The target is an NTF2-related export protein from leotiomyceta.

Target sequence: MADFESIASTPPTHNPTINHGTDQPAEQFVEFYYKAFDSDRNSLAALYGHDSMLTFEASPSQGVGNIIQKLQELPFKQVQHQVATLDAQPSDERGGILVVVSGALLVEEERRPMSYAQTFQLKPRDGSYYVFNDVFRLVYPAA

Starting minibinder: SSEEEEEEYLLKLLPKEAKKLKKKLEKLIKESKGGELSEEAQEMLKFFQFFMMQYRAFKKSVQ

Folding the sequences together gives this model.
Amino acid sequence: MADFESIASTPPTHNPTINHGTDQPAEQFVEFYYKAFDSDRNSLAALYGHDSMLTFEASPSQGVGNIIQKLQELPFKQVQHQVATLDAQPSDERGGILVVVSGALLVEEERRPMSYAQTFQLKPRDGSYYVFNDVFRLVYPAA
Amino acid sequence: SSEEEEEEYLLKLLPKEAKKLKKKLEKLIKESKGGELSEEAQEMLKFFQFFMMQYRAFKKSVQ
């Protein structure tokens, strides 16, 4: 059983704040993910594989090529993800991680941030992780 | 197979992306003052290191 902490031996920081936040692989992965999304979306290709699935606002894409194309086609080009909450726990007995994020998406030309929720299922790959499942939703008031 | 097609896509894309990121990092390092990396350079270094970790993991997974 690979566990969360064996992956935490990947570089950047150790922080004594405790186990729920600062040196977990999931937080580091999500930080990288949103930095890449917000500044250089082609770099996200390194995080997906042939068996990856993205559902973006109920629109599914499978495989890294289709996923990157989907993200490049989104109508907003300059955005910033802000993370308000992040929860991570094992998704299985084989070292996968379920990550649930909520936060705000700042679009340069929009006046108000848009709330979002995103769920990642990360799978181990050669000492790191890749995104196996990815579900993204903008959160709206009911009409 | 679709797995082979995705691997070929990544084998073309990821080296190009790595080169672009390396150039961005080198520029920021040259622009840093006093020999100490600027905050922007430090963030770019962290980003580049993480990208390269993922890229190396991909390469190792390909036969």
């Amino acid at each position: 059983m690979a566990d969360f902490e064996s992956i935490a031996s990947t570089p950047p920081t150790h922080n004594p704040t405790i186990n729920h936040g600062t040196d977990q692989p999931a937080e580091q992965f999500v930080e990288f993910y949103y930095k890449a999304f917000d500044s250089d979306r082609n770099s996200l290709a390194a995080l997906y594989g042939h068996d990856s699935m993205l559902t973006f606002e109920a629109s599914p894409s499978q495989g890294v090529g289709n996923i990157i194309q989907k993200l490049q086609e989104l109508p907003f080009k300059q955005v910033q993800h802000q993370v308000a909450t992040l929860d991570a726990q094992p998704s299985d007995e084989r070292g996968g991680i379920l990550v649930v994020v909520s936060g705000a998406l700042l679009v340069e030309e929009e006046r108000r941030p848009m709330s979002y929720a995103q769920t990642f299922q990360l799978k181990p790959r050669d000492g790191s992780y890749y995104v196996f499942n990815d579900v993204f939703r903008l959160v709206y008031p009911a009409a | 197979s679709s797995e082979e097609e995705e691997e070929e896509y990544l084998l073309k894309l990821l080296p190009k992306e790595a080169k672009k990121l390396k150039k961005k990092l080198e520029k920021l390092i040259k622009e840093s003052k006093g020999g100490e990396l600027s905050e922007e350079a430090q963030e770019m270094l962290k980003f580049f290191q993480f990208f390269m970790m993922q890229y190396r993991a991909f390469k190792k997974s390909v036969q």

All structures and binding changes here are computed predictions, not lab measurements.

## Design 1: E6->D

What E6->D does to predicted binding is strengthen it greatly. E6, in the binder's first helix, rests against target H50, G63 and V64 and hydrogen bonds to the V64 backbone. Aspartate keeps those neighbors but bonds to the backbone of target G65 instead, and binder F47 gains contact with target S43. The shorter side chain probably positions the same charge better at the start of a target helix, where backbone NH groups tend to be exposed. This becomes the incumbent.

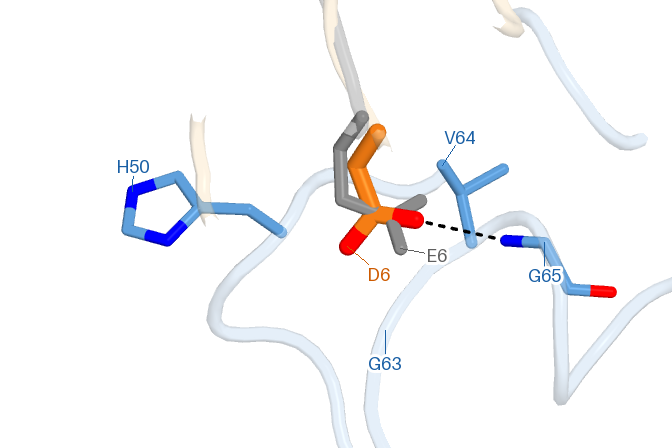
E6->D, with the old side chain in gray, the new one in orange, and target H50, G63, V64 and G65 in blue. Each close-up shows one of several predicted models, with close polar atoms joined by dashes; some don't hold up in repeat predictions, and the text doesn't count them.

## Design 2: F47->L

With F47->L on the binder, predicted affinity falls far below the incumbent's. F47, in the second helix, nestles against target F32, K35, A36 and S43. The leucine variant cannot be placed reliably on the target, so its contacts are unknown. Leucine is still hydrophobic, but may lack the broad, flat surface needed to cover this patch.

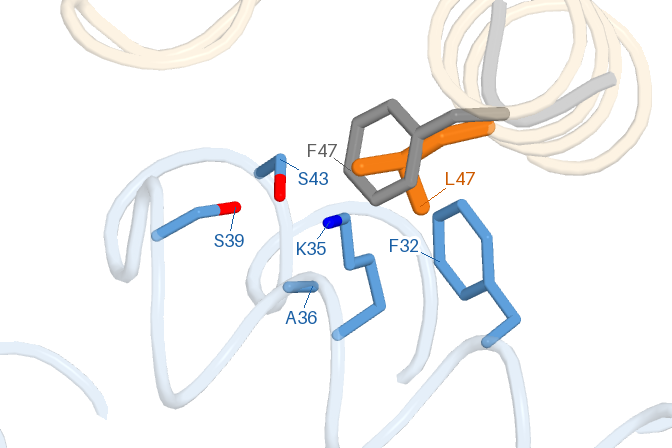
F47->L beside target F32, K35, A36 and S43.

## Design 3: E43->Q

For E43->Q, the computed call on binding is unfavorable. E43, in the second helix, forms a salt bridge with target K35, which glutamine only grazes. The bridge from binder K46 to target E31 also disappears, as does the contact of binder F47 with target S43. Since glutamine is about the same size as glutamate, the missing charge is the likely cause.

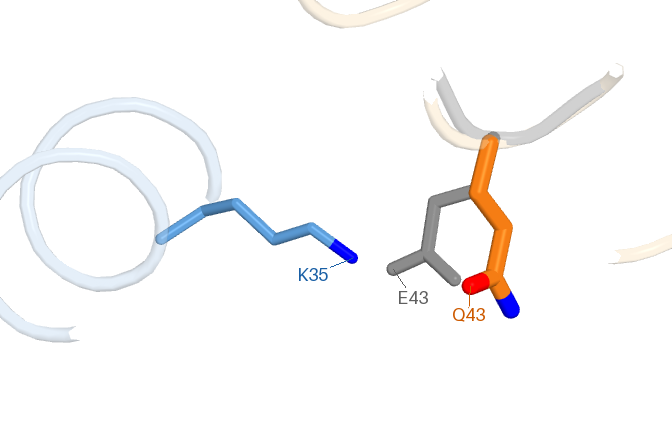
E43->Q next to target K35.

## Design 4: D6->L

Following D6->L, the binder is expected to hold the target far less tightly. D6 touches target H50, G63 and V64 and accepts a hydrogen bond from the G65 backbone, whereas the leucine variant yields no dependable bound structure. A leucine side chain cannot make that bond, which plausibly explains part of the loss.

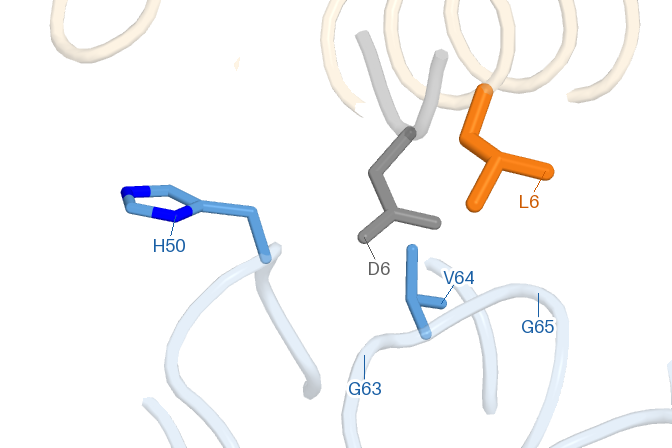
D6->L with target H50, G63, V64 and G65.

## Design 5: D6->N

All told, the D6->N variant is predicted to bind much more weakly. Asparagine keeps the contact with target V64 and the bond to the G65 backbone, but loses H50 and G63. At the other end of the interface, target D126 meets binder A57 in place of K60. Similar size and a preserved hydrogen bond are apparently not enough, suggesting that aspartate's negative charge matters too.

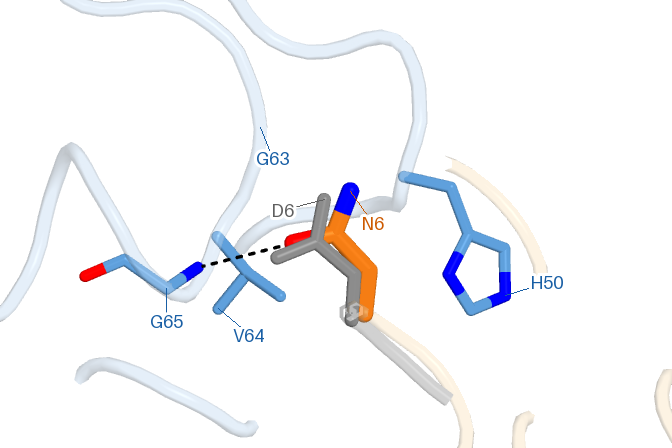
D6->N alongside target H50, G63, V64 and G65.

## Design 6: E17->N

Introducing E17->N sharply decreases modelled affinity. E17, in the first helix, leans on target N42 and lies close to the like charge of target D40. Asparagine removes that potential repulsion but only brushes target D40, N42 and S43. Binder D6 also loses its contacts with target H50 and G63 and its bond to G65. Glutamate's reach may help seat the whole helix.

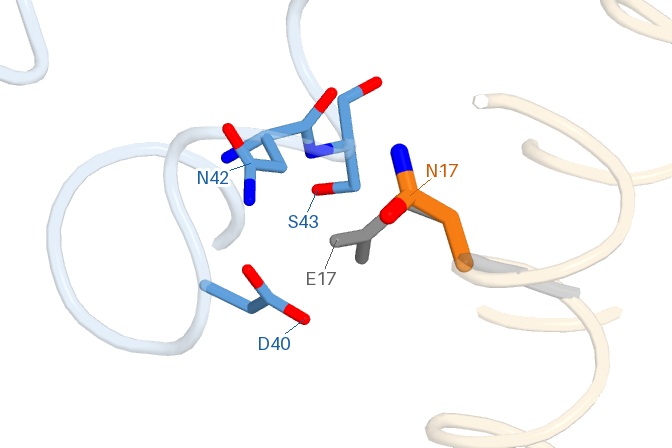
E17->N near target D40, N42 and S43.

## Design 7: F51->A

The predicted effect of F51->A is to weaken binding severely. F51 extends from the second helix to meet target F32, S43 and A46. With alanine, no convincing complex emerges. Cutting the ring back to a methyl group presumably leaves this largely nonpolar patch unfilled.

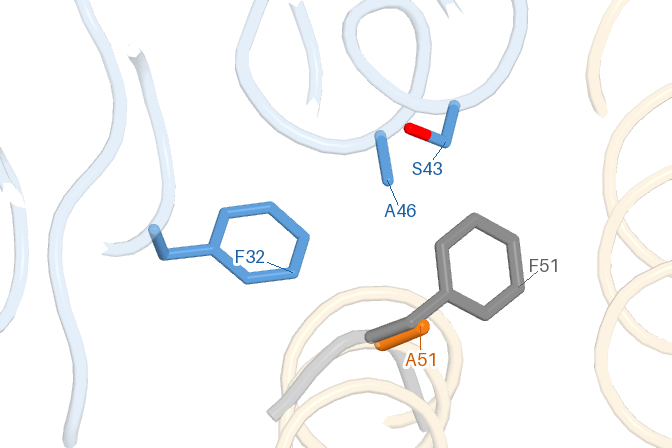
F51->A with target F32, S43 and A46.

## Design 8: F50->I

With F50->I on the binder, computed affinity drops steeply relative to the incumbent. F50, also in the second helix, lies against target F29 and F32 in an aromatic cluster. The isoleucine variant's placement is too uncertain to read contacts from. A shorter, beta-branched side chain is probably a poor substitute for ring-to-ring packing.

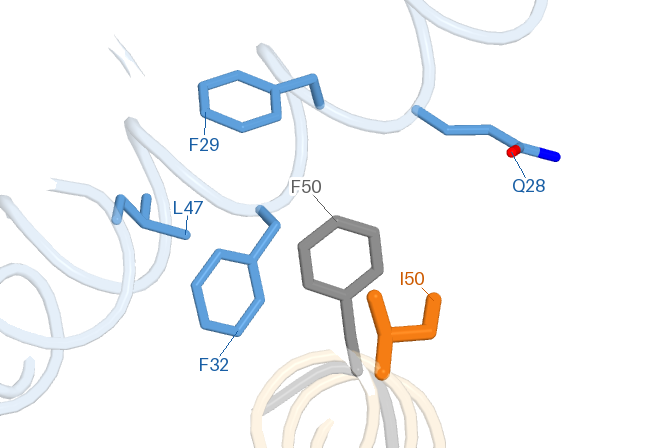
F50->I beside target Q28, F29, F32 and L47.

## Design 9: F51->I

The call on F51->I is strongly unfavorable for predicted binding. Isoleucine offers more bulk than alanine for the site formed by target F32, S43 and A46, yet again there is no trustworthy bound arrangement. Together, the two mutations suggest that this site needs phenylalanine's size and shape as well as its hydrophobicity.

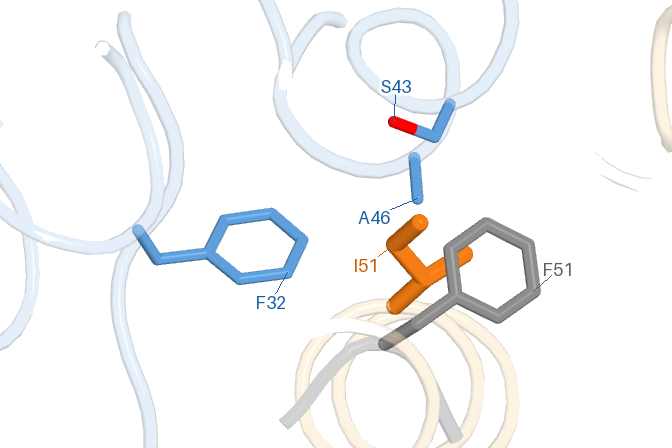
F51->I alongside target F32, S43 and A46.

## Design 10: F58->Y

Following F58->Y, the binder is expected to grip the target more tightly. Position 58 lies late in the second helix, and either ring only skims target R125. The new contact is a distant one, between binder E17 and target S43. A hydroxyl may suit this polar edge, but the contacts do not really explain the gain. The incumbent now carries E6->D/F58->Y.

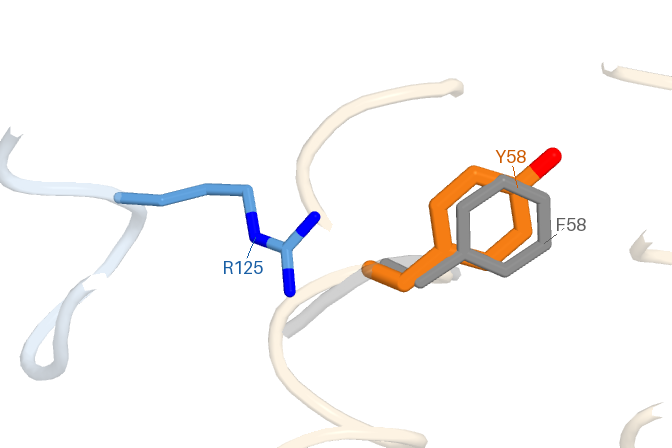
F58->Y next to target R125.

## Design 11: L13->F

Overall, the L13->F variant is modelled as a far weaker binder. L13, in the first helix, touches target N42, and phenylalanine adds target A45. Binder Y58 also settles against target R125, and binder K60 forms a salt bridge with target D126. However, binder E3 loses target H50, and binder D6 loses target G63 and V64. The larger ring may lever the start of the helix away, costing more than the new contacts return.

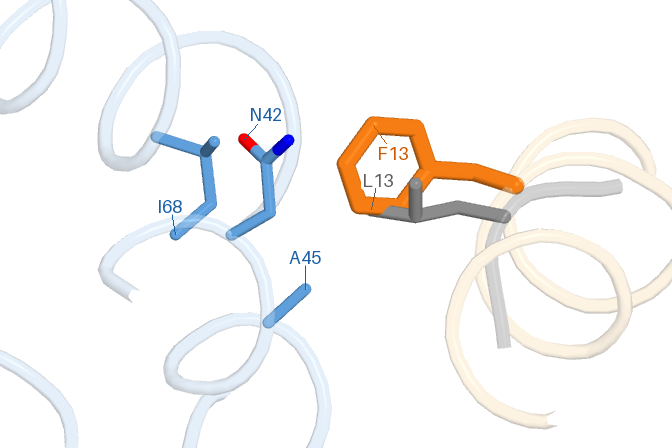
L13->F with target N42, A45 and I68.

## Design 12: A57->V

Introducing A57->V greatly lowers predicted affinity. A57, in the second helix, sits just within reach of target R125 and D126. The valine variant has no well-defined docking position. Its branched side chain could crowd the target loop around D126, and it favors helices less than alanine does, though neither explanation is established.

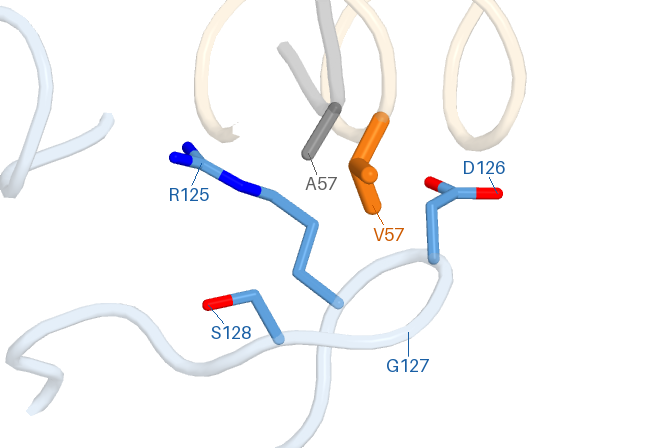
A57->V near target R125, D126, G127 and S128.

## Design 13: K33->W

What K33->W does to computed binding is leave it about as is. Position 33 is in the loop joining the binder's helices, where neither lysine nor tryptophan makes lasting contact with the target. That is probably why so large a chemical change matters so little. The mutation is not carried forward.

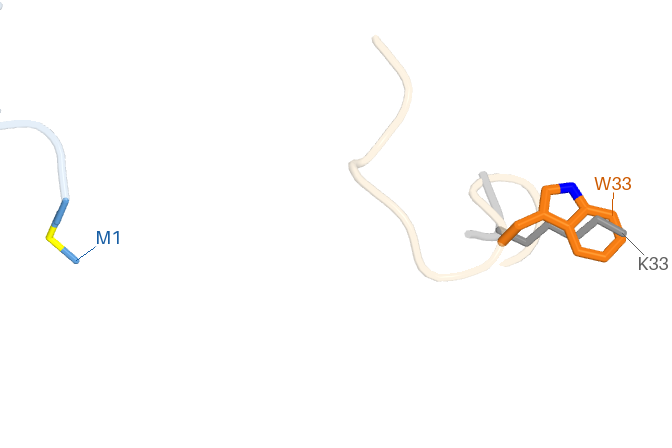
K33->W shown with target M1.

## Design 14: F47->Y

With F47->Y on the binder, predicted affinity is lower than the incumbent's. Tyrosine preserves the ring's contacts with target F32, K35, A36 and S43 and adds a hydrogen bond to S43. Meanwhile, binder Q54 loses its hydrogen bond to target R125. Accommodating the hydroxyl may shift the helix or cost more in desolvation than the new bond repays. The setback is milder than with leucine, consistent with a preference for a ring here.

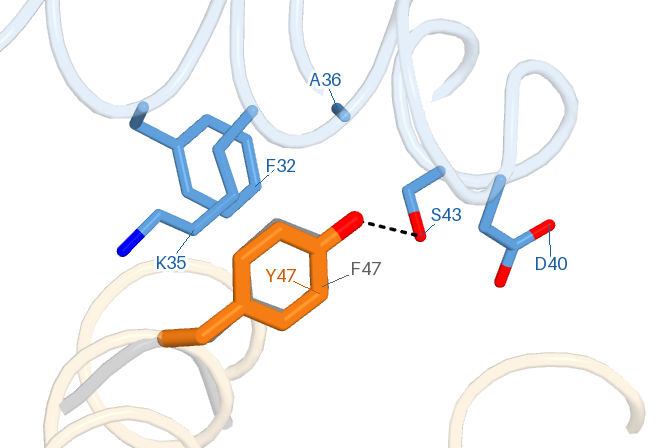
F47->Y beside target F32, K35, A36, D40 and S43.

## Design 15: E17->T

For E17->T, the modelled effect on binding is highly unfavorable. In the incumbent, E17 reaches both target N42 and S43. Threonine keeps only S43, although it removes the like-charge pairing with target D40. Threonine and asparagine are both shorter than glutamate and neutral, so lost reach fits both results, but length and charge cannot be separated.

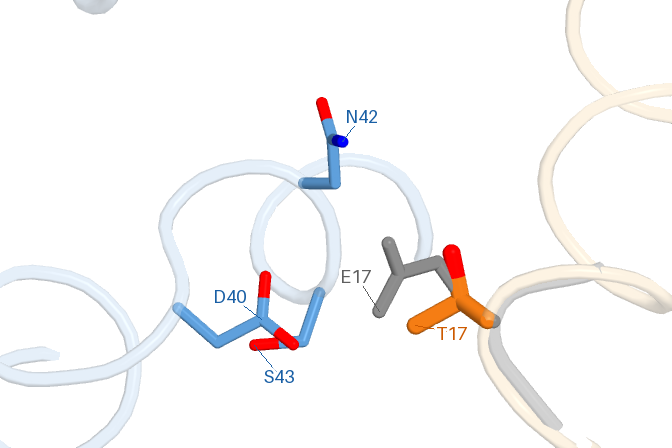
E17->T with target D40, N42 and S43.

## Design 16: L21->S

Following L21->S, the binder is predicted to bind less tightly. L21, in the first helix, makes only glancing contact with target D40, and serine makes no consistent contact at all. Binder E17 and F47 both lose touch with target S43. Leucine may therefore act indirectly, supporting the helix or the side chains that face the target.

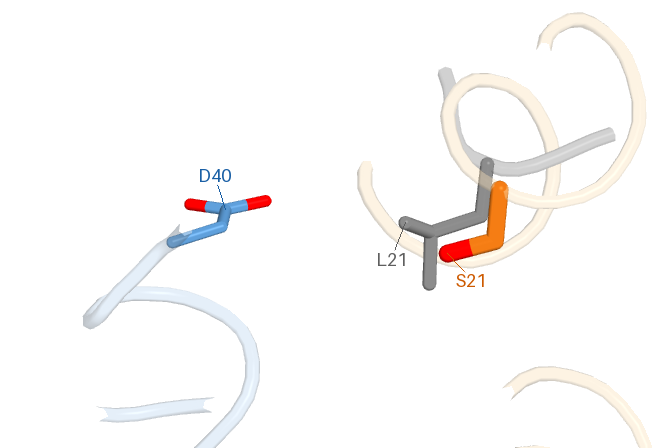
L21->S near target D40.

## The final design

The best design overall carries E6->D/F58->Y and is predicted to bind far better than the start, with a confidently modelled interface.

Final sequence: SSEEEDEEYLLKLLPKEAKKLKKKLEKLIKESKGGELSEEAQEMLKFFQFFMMQYRAYKKSVQ

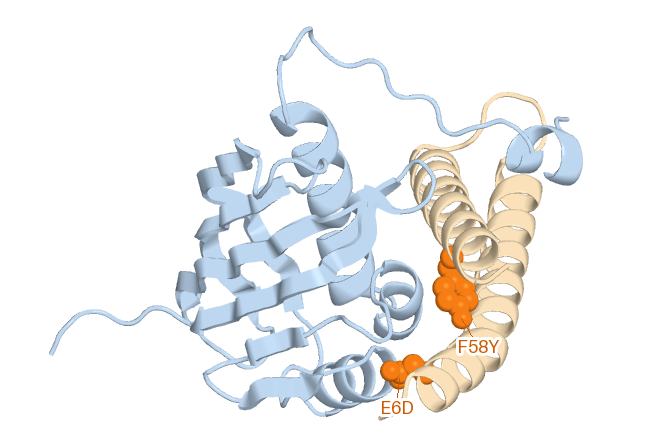
The whole final complex, with the target in pale blue, the binder in pale orange, and binder D6 and Y58 as orange spheres.

## What this target wants

The predictions favor an aromatic core on the binder's second helix, with F47, F50 and F51 gathered around target F32. Phenylalanine beats every replacement tried at these positions. Beside them, an acidic residue at binder position 43 is preferred for pairing with target K35. Farther along the helix, alanine does better than valine at 57, and tyrosine better than phenylalanine at 58.

On the first helix, the predictions favor a short, negatively charged side chain at position 6, facing the backbone of target G65. They also favor glutamate at 17, despite nearby target D40, and leucines at 13 and 21.

The final model also has binder Q54 hydrogen bonding to target R125, S128 and the Y129 backbone, binder K46 paired with target E31, and binder K22, L25, E26 and F48 around target F4. Those positions were never mutated, so their importance is untested.

For predicted affinity, avoid shrinking the core rings, neutralizing the binder's acids at 6, 17 and 43, or adding bulk at 13 and 57. Judge each new contact against the whole interface, because a local gain can come with a costlier loss elsewhere.